# Side-chain preferences at a nanobody interface with ENPP4

The target is human ENPP4 (UniProt Q9Y6X5): LPPKLLLVSFDGFRADYLKNYEFPHLQNFIKEGVLVEHVKNVFITKTFPNHYSIVTGLYEESHGIVANSMYDAVTKKHFSDSNDKDPFWWNEAVPIWVTNQLQENRSSAAAMWPGTDVPIHDTISSYFMNYNSSVSFEERLNNITMWLNNSNPPVTFATLYWEEPDASGHKYGPEDKENMSRVLKKIDDLIGDLVQRLKMLGLWENLNVIITSDHGMTQCSQDRLINLDSCIDHSYYTLIDLSPVAAILPKINRTEVYNKLKNCSPHMNVYLKEDIPNRFYYQHNDRIQPIILVADEGWTIVLNESSQKLGDHGYDNSLPSMHPFLAAHGPAFHKGYKHSTINIVDIYPMMCHILGLKPHPNNGTFGHTKCLLVDQWCI

The starting nanobody is: EVQLVESGGGVVQPGRSLRLSCAASGFTFSRFAMYWVRQAPGKGLEWIGNIYHDDSTYYNPSLKSLVTISRDDSTNTLYLQMNSLRAEDTAIYYCARHVWGYAQTSGFDYWGKGTLVTVSS

A model of the two together, with the target as the first chain:
Amino acid sequence: LPPKLLLVSFDGFRADYLKNYEFPHLQNFIKEGVLVEHVKNVFITKTFPNHYSIVTGLYEESHGIVANSMYDAVTKKHFSDSNDKDPFWWNEAVPIWVTNQLQENRSSAAAMWPGTDVPIHDTISSYFMNYNSSVSFEERLNNITMWLNNSNPPVTFATLYWEEPDASGHKYGPEDKENMSRVLKKIDDLIGDLVQRLKMLGLWENLNVIITSDHGMTQCSQDRLINLDSCIDHSYYTLIDLSPVAAILPKINRTEVYNKLKNCSPHMNVYLKEDIPNRFYYQHNDRIQPIILVADEGWTIVLNESSQKLGDHGYDNSLPSMHPFLAAHGPAFHKGYKHSTINIVDIYPMMCHILGLKPHPNNGTFGHTKCLLVDQWCI
Amino acid sequence: EVQLVESGGGVVQPGRSLRLSCAASGFTFSRFAMYWVRQAPGKGLEWIGNIYHDDSTYYNPSLKSLVTISRDDSTNTLYLQMNSLRAEDTAIYYCARHVWGYAQTSGFDYWGKGTLVTVSS
Repeated sequence: LPPKLLLVSFDGFRADYLKNYEFPHLQNFIKEGVLVEHVKNVFITKTFPNHYSIVTGLYEESHGIVANSMYDAVTKKHFSDSNDKDPFWWNEAVPIWVTNQLQENRSSAAAMWPGTDVPIHDTISSYFMNYNSSVSFEERLNNITMWLNNSNPPVTFATLYWEEPDASGHKYGPEDKENMSRVLKKIDDLIGDLVQRLKMLGLWENLNVIITSDHGMTQCSQDRLINLDSCIDHSYYTLIDLSPVAAILPKINRTEVYNKLKNCSPHMNVYLKEDIPNRFYYQHNDRIQPIILVADEGWTIVLNESSQKLGDHGYDNSLPSMHPFLAAHGPAFHKGYKHSTINIVDIYPMMCHILGLKPHPNNGTFGHTKCLLVDQWCI
Repeated sequence: EVQLVESGGGVVQPGRSLRLSCAASGFTFSRFAMYWVRQAPGKGLEWIGNIYHDDSTYYNPSLKSLVTISRDDSTNTLYLQMNSLRAEDTAIYYCARHVWGYAQTSGFDYWGKGTLVTVSS
């Protein structure tokens, strides 16, 4: 029997929510499986880049999804919600669902995971949902479990994506205990529903399940704004992305634009592309603009306006507030084991191992995750 | 204060054309990507298309042959031309300003109040 894996993401699930709120269903899942308390994600700490890093094992510069908003100057293409289905953006890497379903007698299924409704390398997930945020978690789960149970060739790899707690984290901020407690209780109930549904359908004992996230969330404030229009005339550049990592395409001499920006705020770092810190692994892709601005944690770059955000992410990936967690359960995983930290790119080679797939070249290190797995020597 | 005001809606017969306008104020219109979305009775929001600062346009594939989006930065006005209208095009039509950096649930930080288009014989 081929091994099966379900990968679940709850967007914006900050690692320390586990310590600060009650999760009876998730804690039962962890008790019978494994927990990684912090996952160090990739810079920038945004949704599309980090979801693609999970499934490719690559840094953003290598897989080409470098932000949620991108521009390619050669083709003059813009990437956003309206154009995220163009394979052009995704074809710089091969995600695990493509590798999986190209194997003999295997298929892949997806409920809303970023990129799964795109024909990447002319290959779209065998079963998928076109992205629609209005589709309930129950309907997403119904489709995923139906495909896991009734498909020929069998679905051996499935993904499921949910927009919370990211949406509420932006709206309320992570420090709003009352609203975040309500939101996180709903998410824990959804995890309970997931586990119960898998048990009721006879899938639970032989399915490996990973529950993870792409990034965390930090508190924002009207007291922590960086007004870009106060520093530079907007006619000097094209703005590709704004906050907390602004992407600046100069319309005039790049050095002149840099000089106007470098003293704009002590709470923002301004980098020429070649000067971006090496630890970000965020330089070697044409989609990364010639100048980026990186706000300090909790600071928001704005265009002579107030900000409506109370929480945000995208900041330096060394910040604990940007880190999600990972929990897993199933025949491949130990029971009751806790691990402190892995890199988000390490998830890909681990998943390839569980599925018996040969990983493409990637940035993950299998050794970092082998203590989670029953078939590996940890020492 | 950022404002978006749609106009041009009304009752039209099937097969006819209609042009909607969105007047923008309170921000530097020429810098922003602008969107048209609609909501039919009892349905969710449907993306129609969008236009970037450089006049690059993108359309919902199901509507691509029926609609055209344009902008006039000198008058801060966004336009939606709709042709060959059908009963299923009956909806409230909104213009919206895009918020950078949000994924999947695509943030629009400002919306118009909408203009109703009714396609009926």

All structures and binding outcomes described here are computed, not measured. Residues are numbered sequentially along each chain, without an antibody numbering scheme.

The nanobody's CDR3 lies against target Thr47, Phe48, Tyr131 and Tyr161, while its Trp100 rests on target Leu239, Asp241, Leu242 and Leu303. CDR2 follows the target segment from His78 to Asn83, and CDR1 reaches target Asp229, His234 and Leu303. Each mutant is compared with its parent, the best design up to that point.

## CDR2 and CDR3 along target His78 to Asn83

The first mutation, Tyr52Thr, replaces a CDR2 tyrosine that lies against target His78 and hydrogen-bonds to target Ser80. It is expected to hurt binding severely. The mutant cannot be placed reliably on the target, plausibly because threonine is too short to supply either contact.

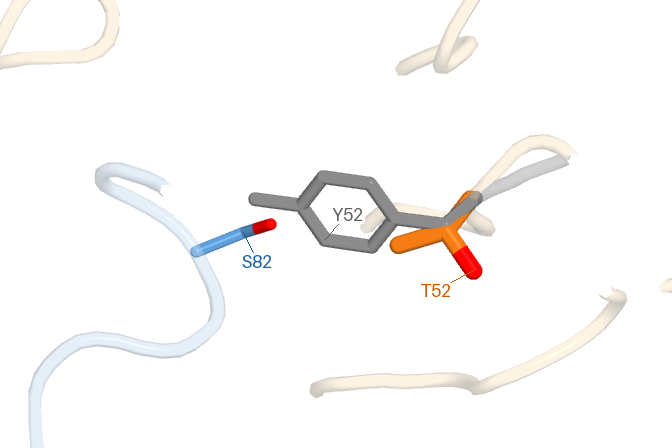
Tyr52Thr near target Ser82, with the parent overlaid on the mutant's pose, the old side chain in gray, the new one in orange and the target in blue. Each close-up shows one of several predicted models, with close polar atoms joined by dashes; the text follows the consensus of the predictions, so the two can differ.

Gly107Thr adds a side chain at a CDR3 position that has no stable contact with the target. This is expected to hurt, though with some doubt, and it is not kept. The threonine only grazes target Asp81, so its branched shape may keep the hydroxyl from a useful orientation.

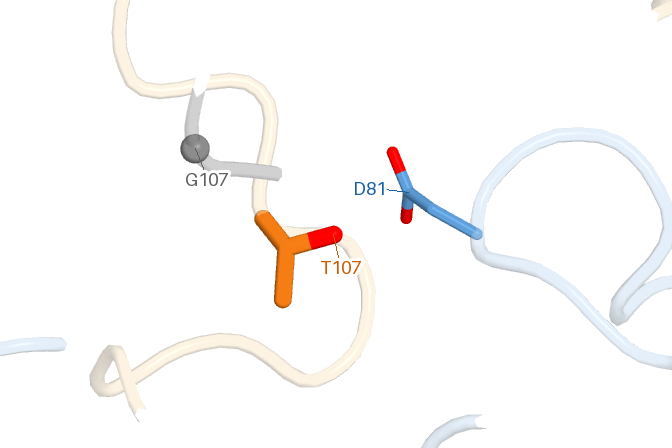
Gly107Thr beside target Asp81.

Gly107Val gives the same glycine a hydrocarbon side chain. Valine is expected to hurt greatly, and no dependable model of the complex emerges. It is branched like threonine but has no hydroxyl, so it probably crowds a polar surface while offering no hydrogen bond in return.

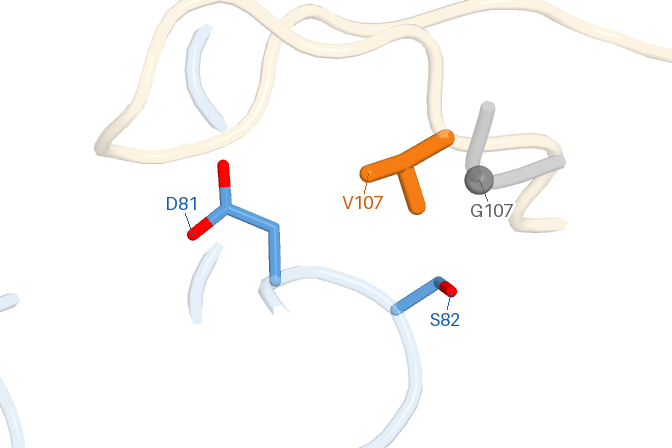
Gly107Val near target Asp81 and Ser82, with the parent overlaid on the mutant's pose.

Gly107Ser places a small polar group at that position. It is expected to help greatly, and the mutant becomes the parent. Ser107 forms a hydrogen bond to target Asp81. Taken together, the three substitutions suggest that this spot rewards a hydrogen-bond donor but has little room for a branch next to the backbone.

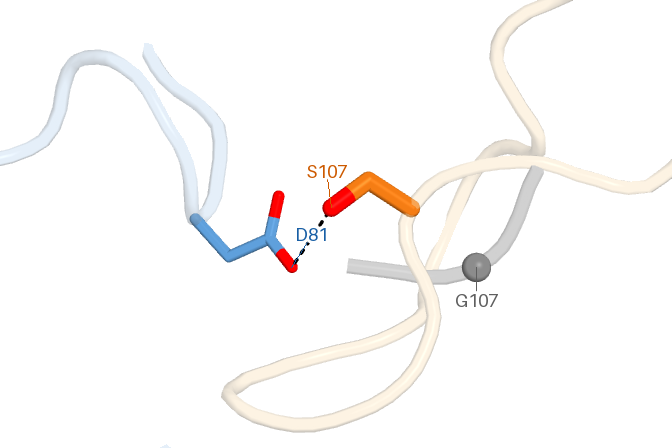
Gly107Ser beside target Asp81.

## The flanking loops and the target's aromatic patch

In CDR1, Phe32Ile exchanges a ring that rests on target Leu303 for a branched aliphatic group. The exchange is expected to hurt. Isoleucine hardly reaches Leu303, and binder Arg31 and Tyr35 lose hydrogen bonds to the target, although Trp100 gains some. An aromatic ring here may help to hold CDR1 in position.

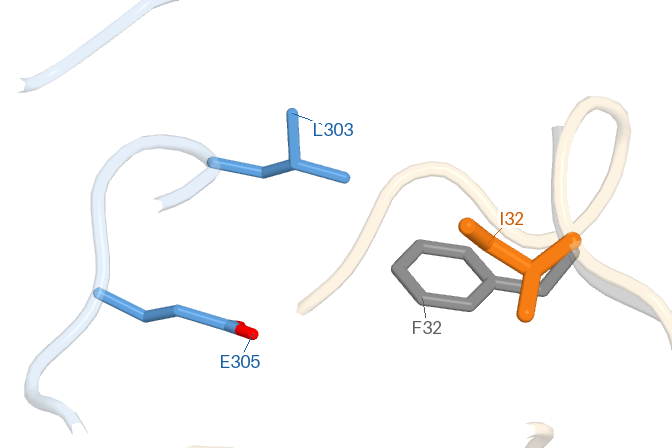
Phe32Ile with target Leu303 and Glu305.

Arg31Glu + Gln104Lys alters two loops. Binder Arg31 forms a salt bridge with target Asp229, hydrogen-bonds to Tyr237 and touches His234 and Leu303. Binder Gln104 sits on the target's aromatic patch of Phe48, Tyr131 and Tyr161, with backbone hydrogen bonds to Asp81 and Tyr131.

The pair is expected to hurt. Glu31 retains only His234 of the old partners and pairs with target Lys251. Lys104 keeps the patch and adds target Pro114 and a salt bridge to Asp84, but approaches the like charge of target Lys85. The lost arginine contacts, that repulsion, or both could be responsible.

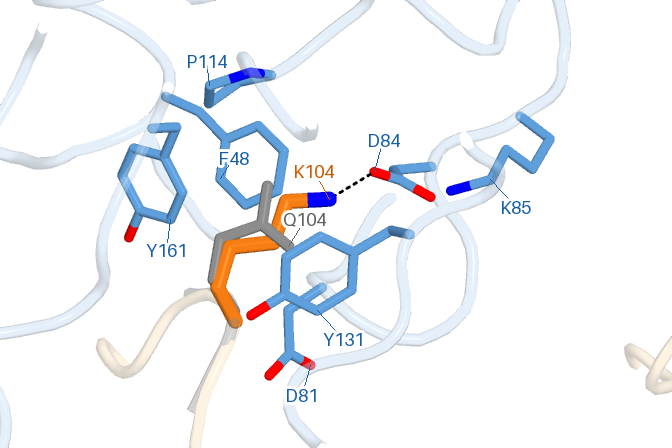
Gln104Lys among target Phe48, Asp84, Lys85, Tyr131 and Tyr161.

Ser56Leu + Gln104Met changes the same glutamine along with a CDR2 serine that just brushes target Lys76 and His78. Together they are expected to hurt, so the parent stands. Leu56 now packs against both of those residues, and Met104 adds target Pro114. However, the backbone bond from position 104 to target Asp81 disappears, and binder Tyr102 leaves target His170. The extra packing may not repay these losses, though neither mutation can be blamed alone.

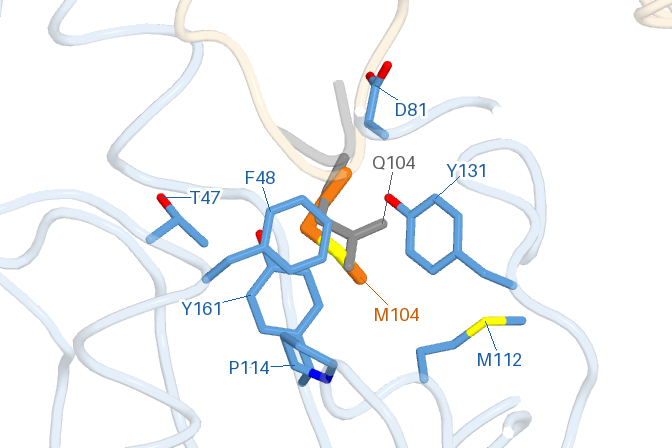
Gln104Met among target Phe48, Asp81, Pro114, Tyr131 and Tyr161.

Phe32Tyr + Gln104Arg adds a hydroxyl to the ring on target Leu303 and again replaces the glutamine on the aromatic patch. This combination is expected to help, and both mutations are carried forward. Tyr32 makes only glancing contact with target Leu303 and Glu305. Arg104 preserves the glutamine's packing and backbone bonds while forming salt bridges to target Asp81 and Asp84. Its flat, charged guanidinium group seems well suited to aromatic rings bordered by acids, but its share of the gain cannot be separated from that of Tyr32.

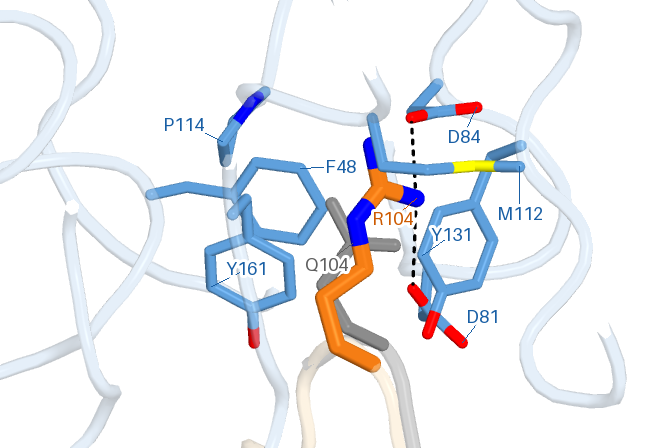
Gln104Arg among target Phe48, Asp81, Asp84, Tyr131 and Tyr161.

Arg104Phe puts a neutral ring in place of that doubly salt-bridged arginine. It is expected to make little difference, and arginine stays. Phe104 loses the salt bridges but packs against target Asp81 and Pro114 as well as the three aromatics. Broader packing apparently compensates, which implies that a positive charge is not essential here.

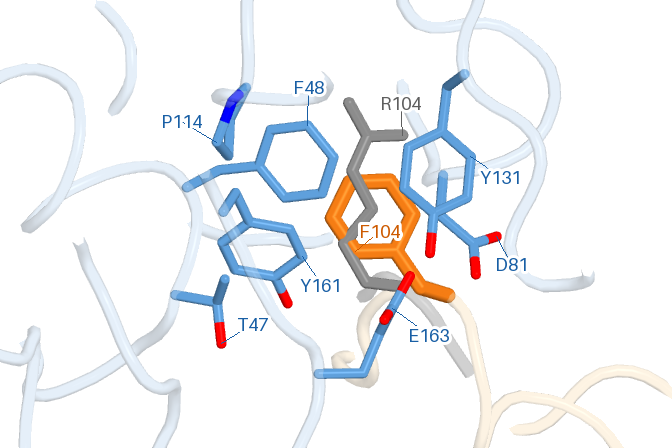
Arg104Phe among target Phe48, Asp81, Pro114, Tyr131 and Tyr161.

## CDR1 opposite target Ser82

In the parent, binder Tyr35 both touches and hydrogen-bonds to target Ser82. Tyr35Phe removes its hydroxyl, a change expected neither to help nor to hurt. The ring still meets Ser82, and binder Asn50 now bonds to that serine, perhaps making up for the loss.

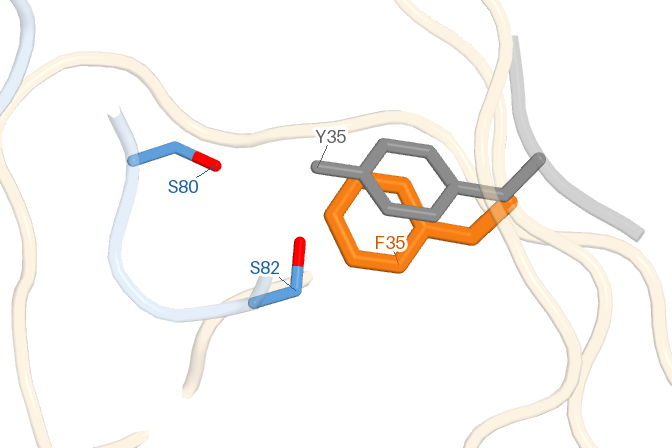
Tyr35Phe with target Ser80 and Ser82.

Tyr35Asn replaces the same tyrosine with a short amide. Predicted binding is about the same, and the parent is retained. Asn35 scarcely reaches target Ser82, which suggests that the tyrosine's direct contacts bring little net benefit.

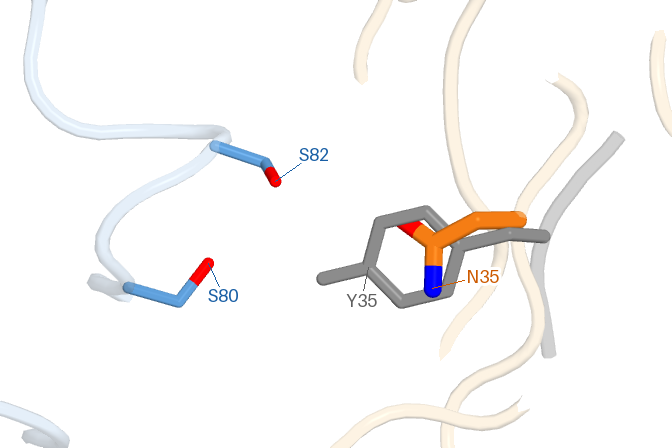
Tyr35Asn with target Ser80 and Ser82.

Tyr35His sets a smaller, polar ring opposite the serine. Histidine is expected to help, and this mutant becomes the parent. His35 itself only skims target Ser82, but binder Asn50 and Tyr52 both gain hydrogen bonds to target Asn83. The benefit may therefore be indirect, with histidine allowing CDR2 to settle more favorably.

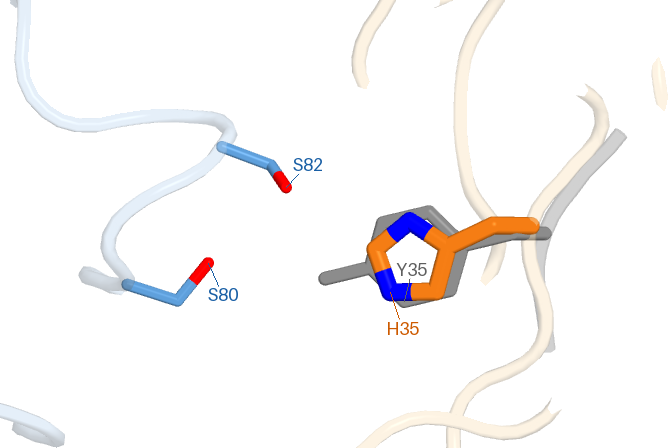
Tyr35His with target Ser80 and Ser82.

## The CDR2 turn and the middle of CDR3

Asp54Gln + Thr105Arg lengthens two binder side chains. Asp54 lies against target His78 and hydrogen-bonds to it, while Thr105 rests on target Ala167. The double mutation is expected to hurt badly. Gln54 has no lasting contact with the target. Arg105 keeps Ala167, reaches target Glu163 and gains a backbone bond to target Tyr131, but binder Trp100 loses its bond to target Leu239 and its packing against Leu303. Either the release of His78 or a shift in CDR3 could explain the decline.

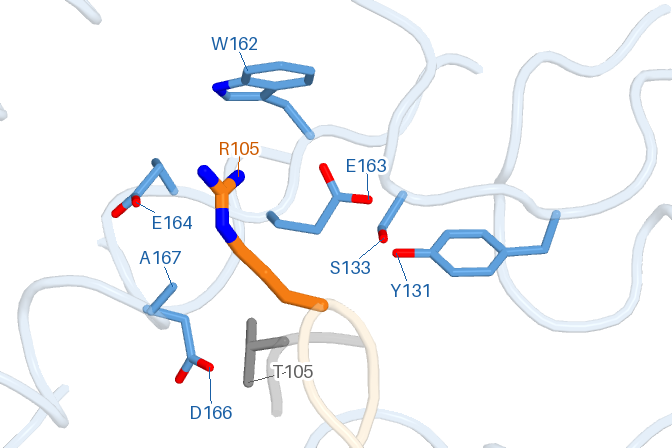
Thr105Arg among target Tyr131, Glu163, Asp166 and Ala167.

Ala103Tyr enlarges a CDR3 residue that sits against target Thr47, Phe48 and Asn68. It is expected to hurt and is not adopted. Tyr103 trades Asn68 for target Pro114 and Tyr161. Meanwhile, binder Arg104 loses its packing against target Phe48 and its salt bridge to Asp81, and binder Gly101 loses its backbone bond to target Lys46. The ring probably competes with its neighbor for the aromatic patch.

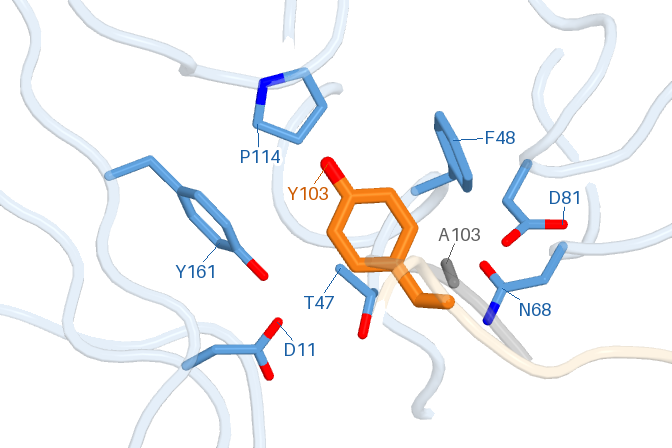
Ala103Tyr among target Thr47, Phe48, Asn68, Pro114 and Tyr161.

## The interface as a whole

The best design carries Phe32Tyr + Tyr35His + Gln104Arg + Gly107Ser. Its interface is modelled with confidence, and it is predicted to bind far better than the starting nanobody.

Its sequence is: EVQLVESGGGVVQPGRSLRLSCAASGFTFSRYAMHWVRQAPGKGLEWIGNIYHDDSTYYNPSLKSLVTISRDDSTNTLYLQMNSLRAEDTAIYYCARHVWGYARTSSFDYWGKGTLVTVSS

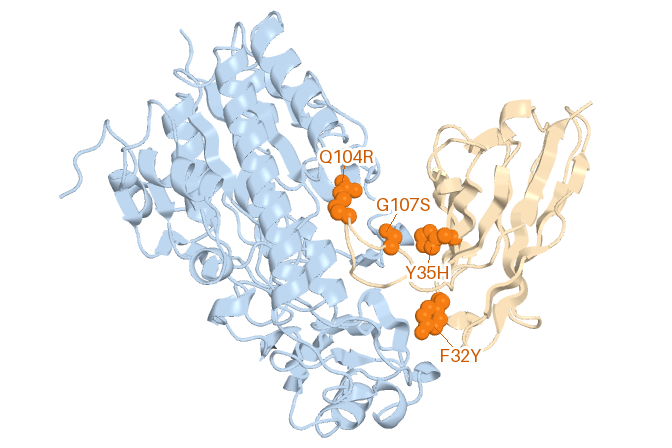
The final complex, with the target in pale blue, the binder in pale orange and side chains that differ from the start as orange spheres.

The predictions favor a CDR3 with serine at 107 to bond with target Asp81, and arginine or phenylalanine at 104 to cover target Phe48, Tyr131 and Tyr161. Beside it, position 103 does better with a small alanine than with tyrosine. Binder Trp100 and the Gly101 backbone also carry the modelled interface, although neither is varied here.

In CDR2, the predictions favor Tyr52 against target His78 and Ser80. In CDR1 they favor an aromatic ring at 32 and histidine at 35. Keeping binder Arg31, Asp54 and Thr105 also looks prudent, though the evidence comes only from double mutants.

The changes to avoid are branched side chains at binder positions 32, 52 and 107, and added bulk in the middle of CDR3 that gains contacts at its neighbors' expense.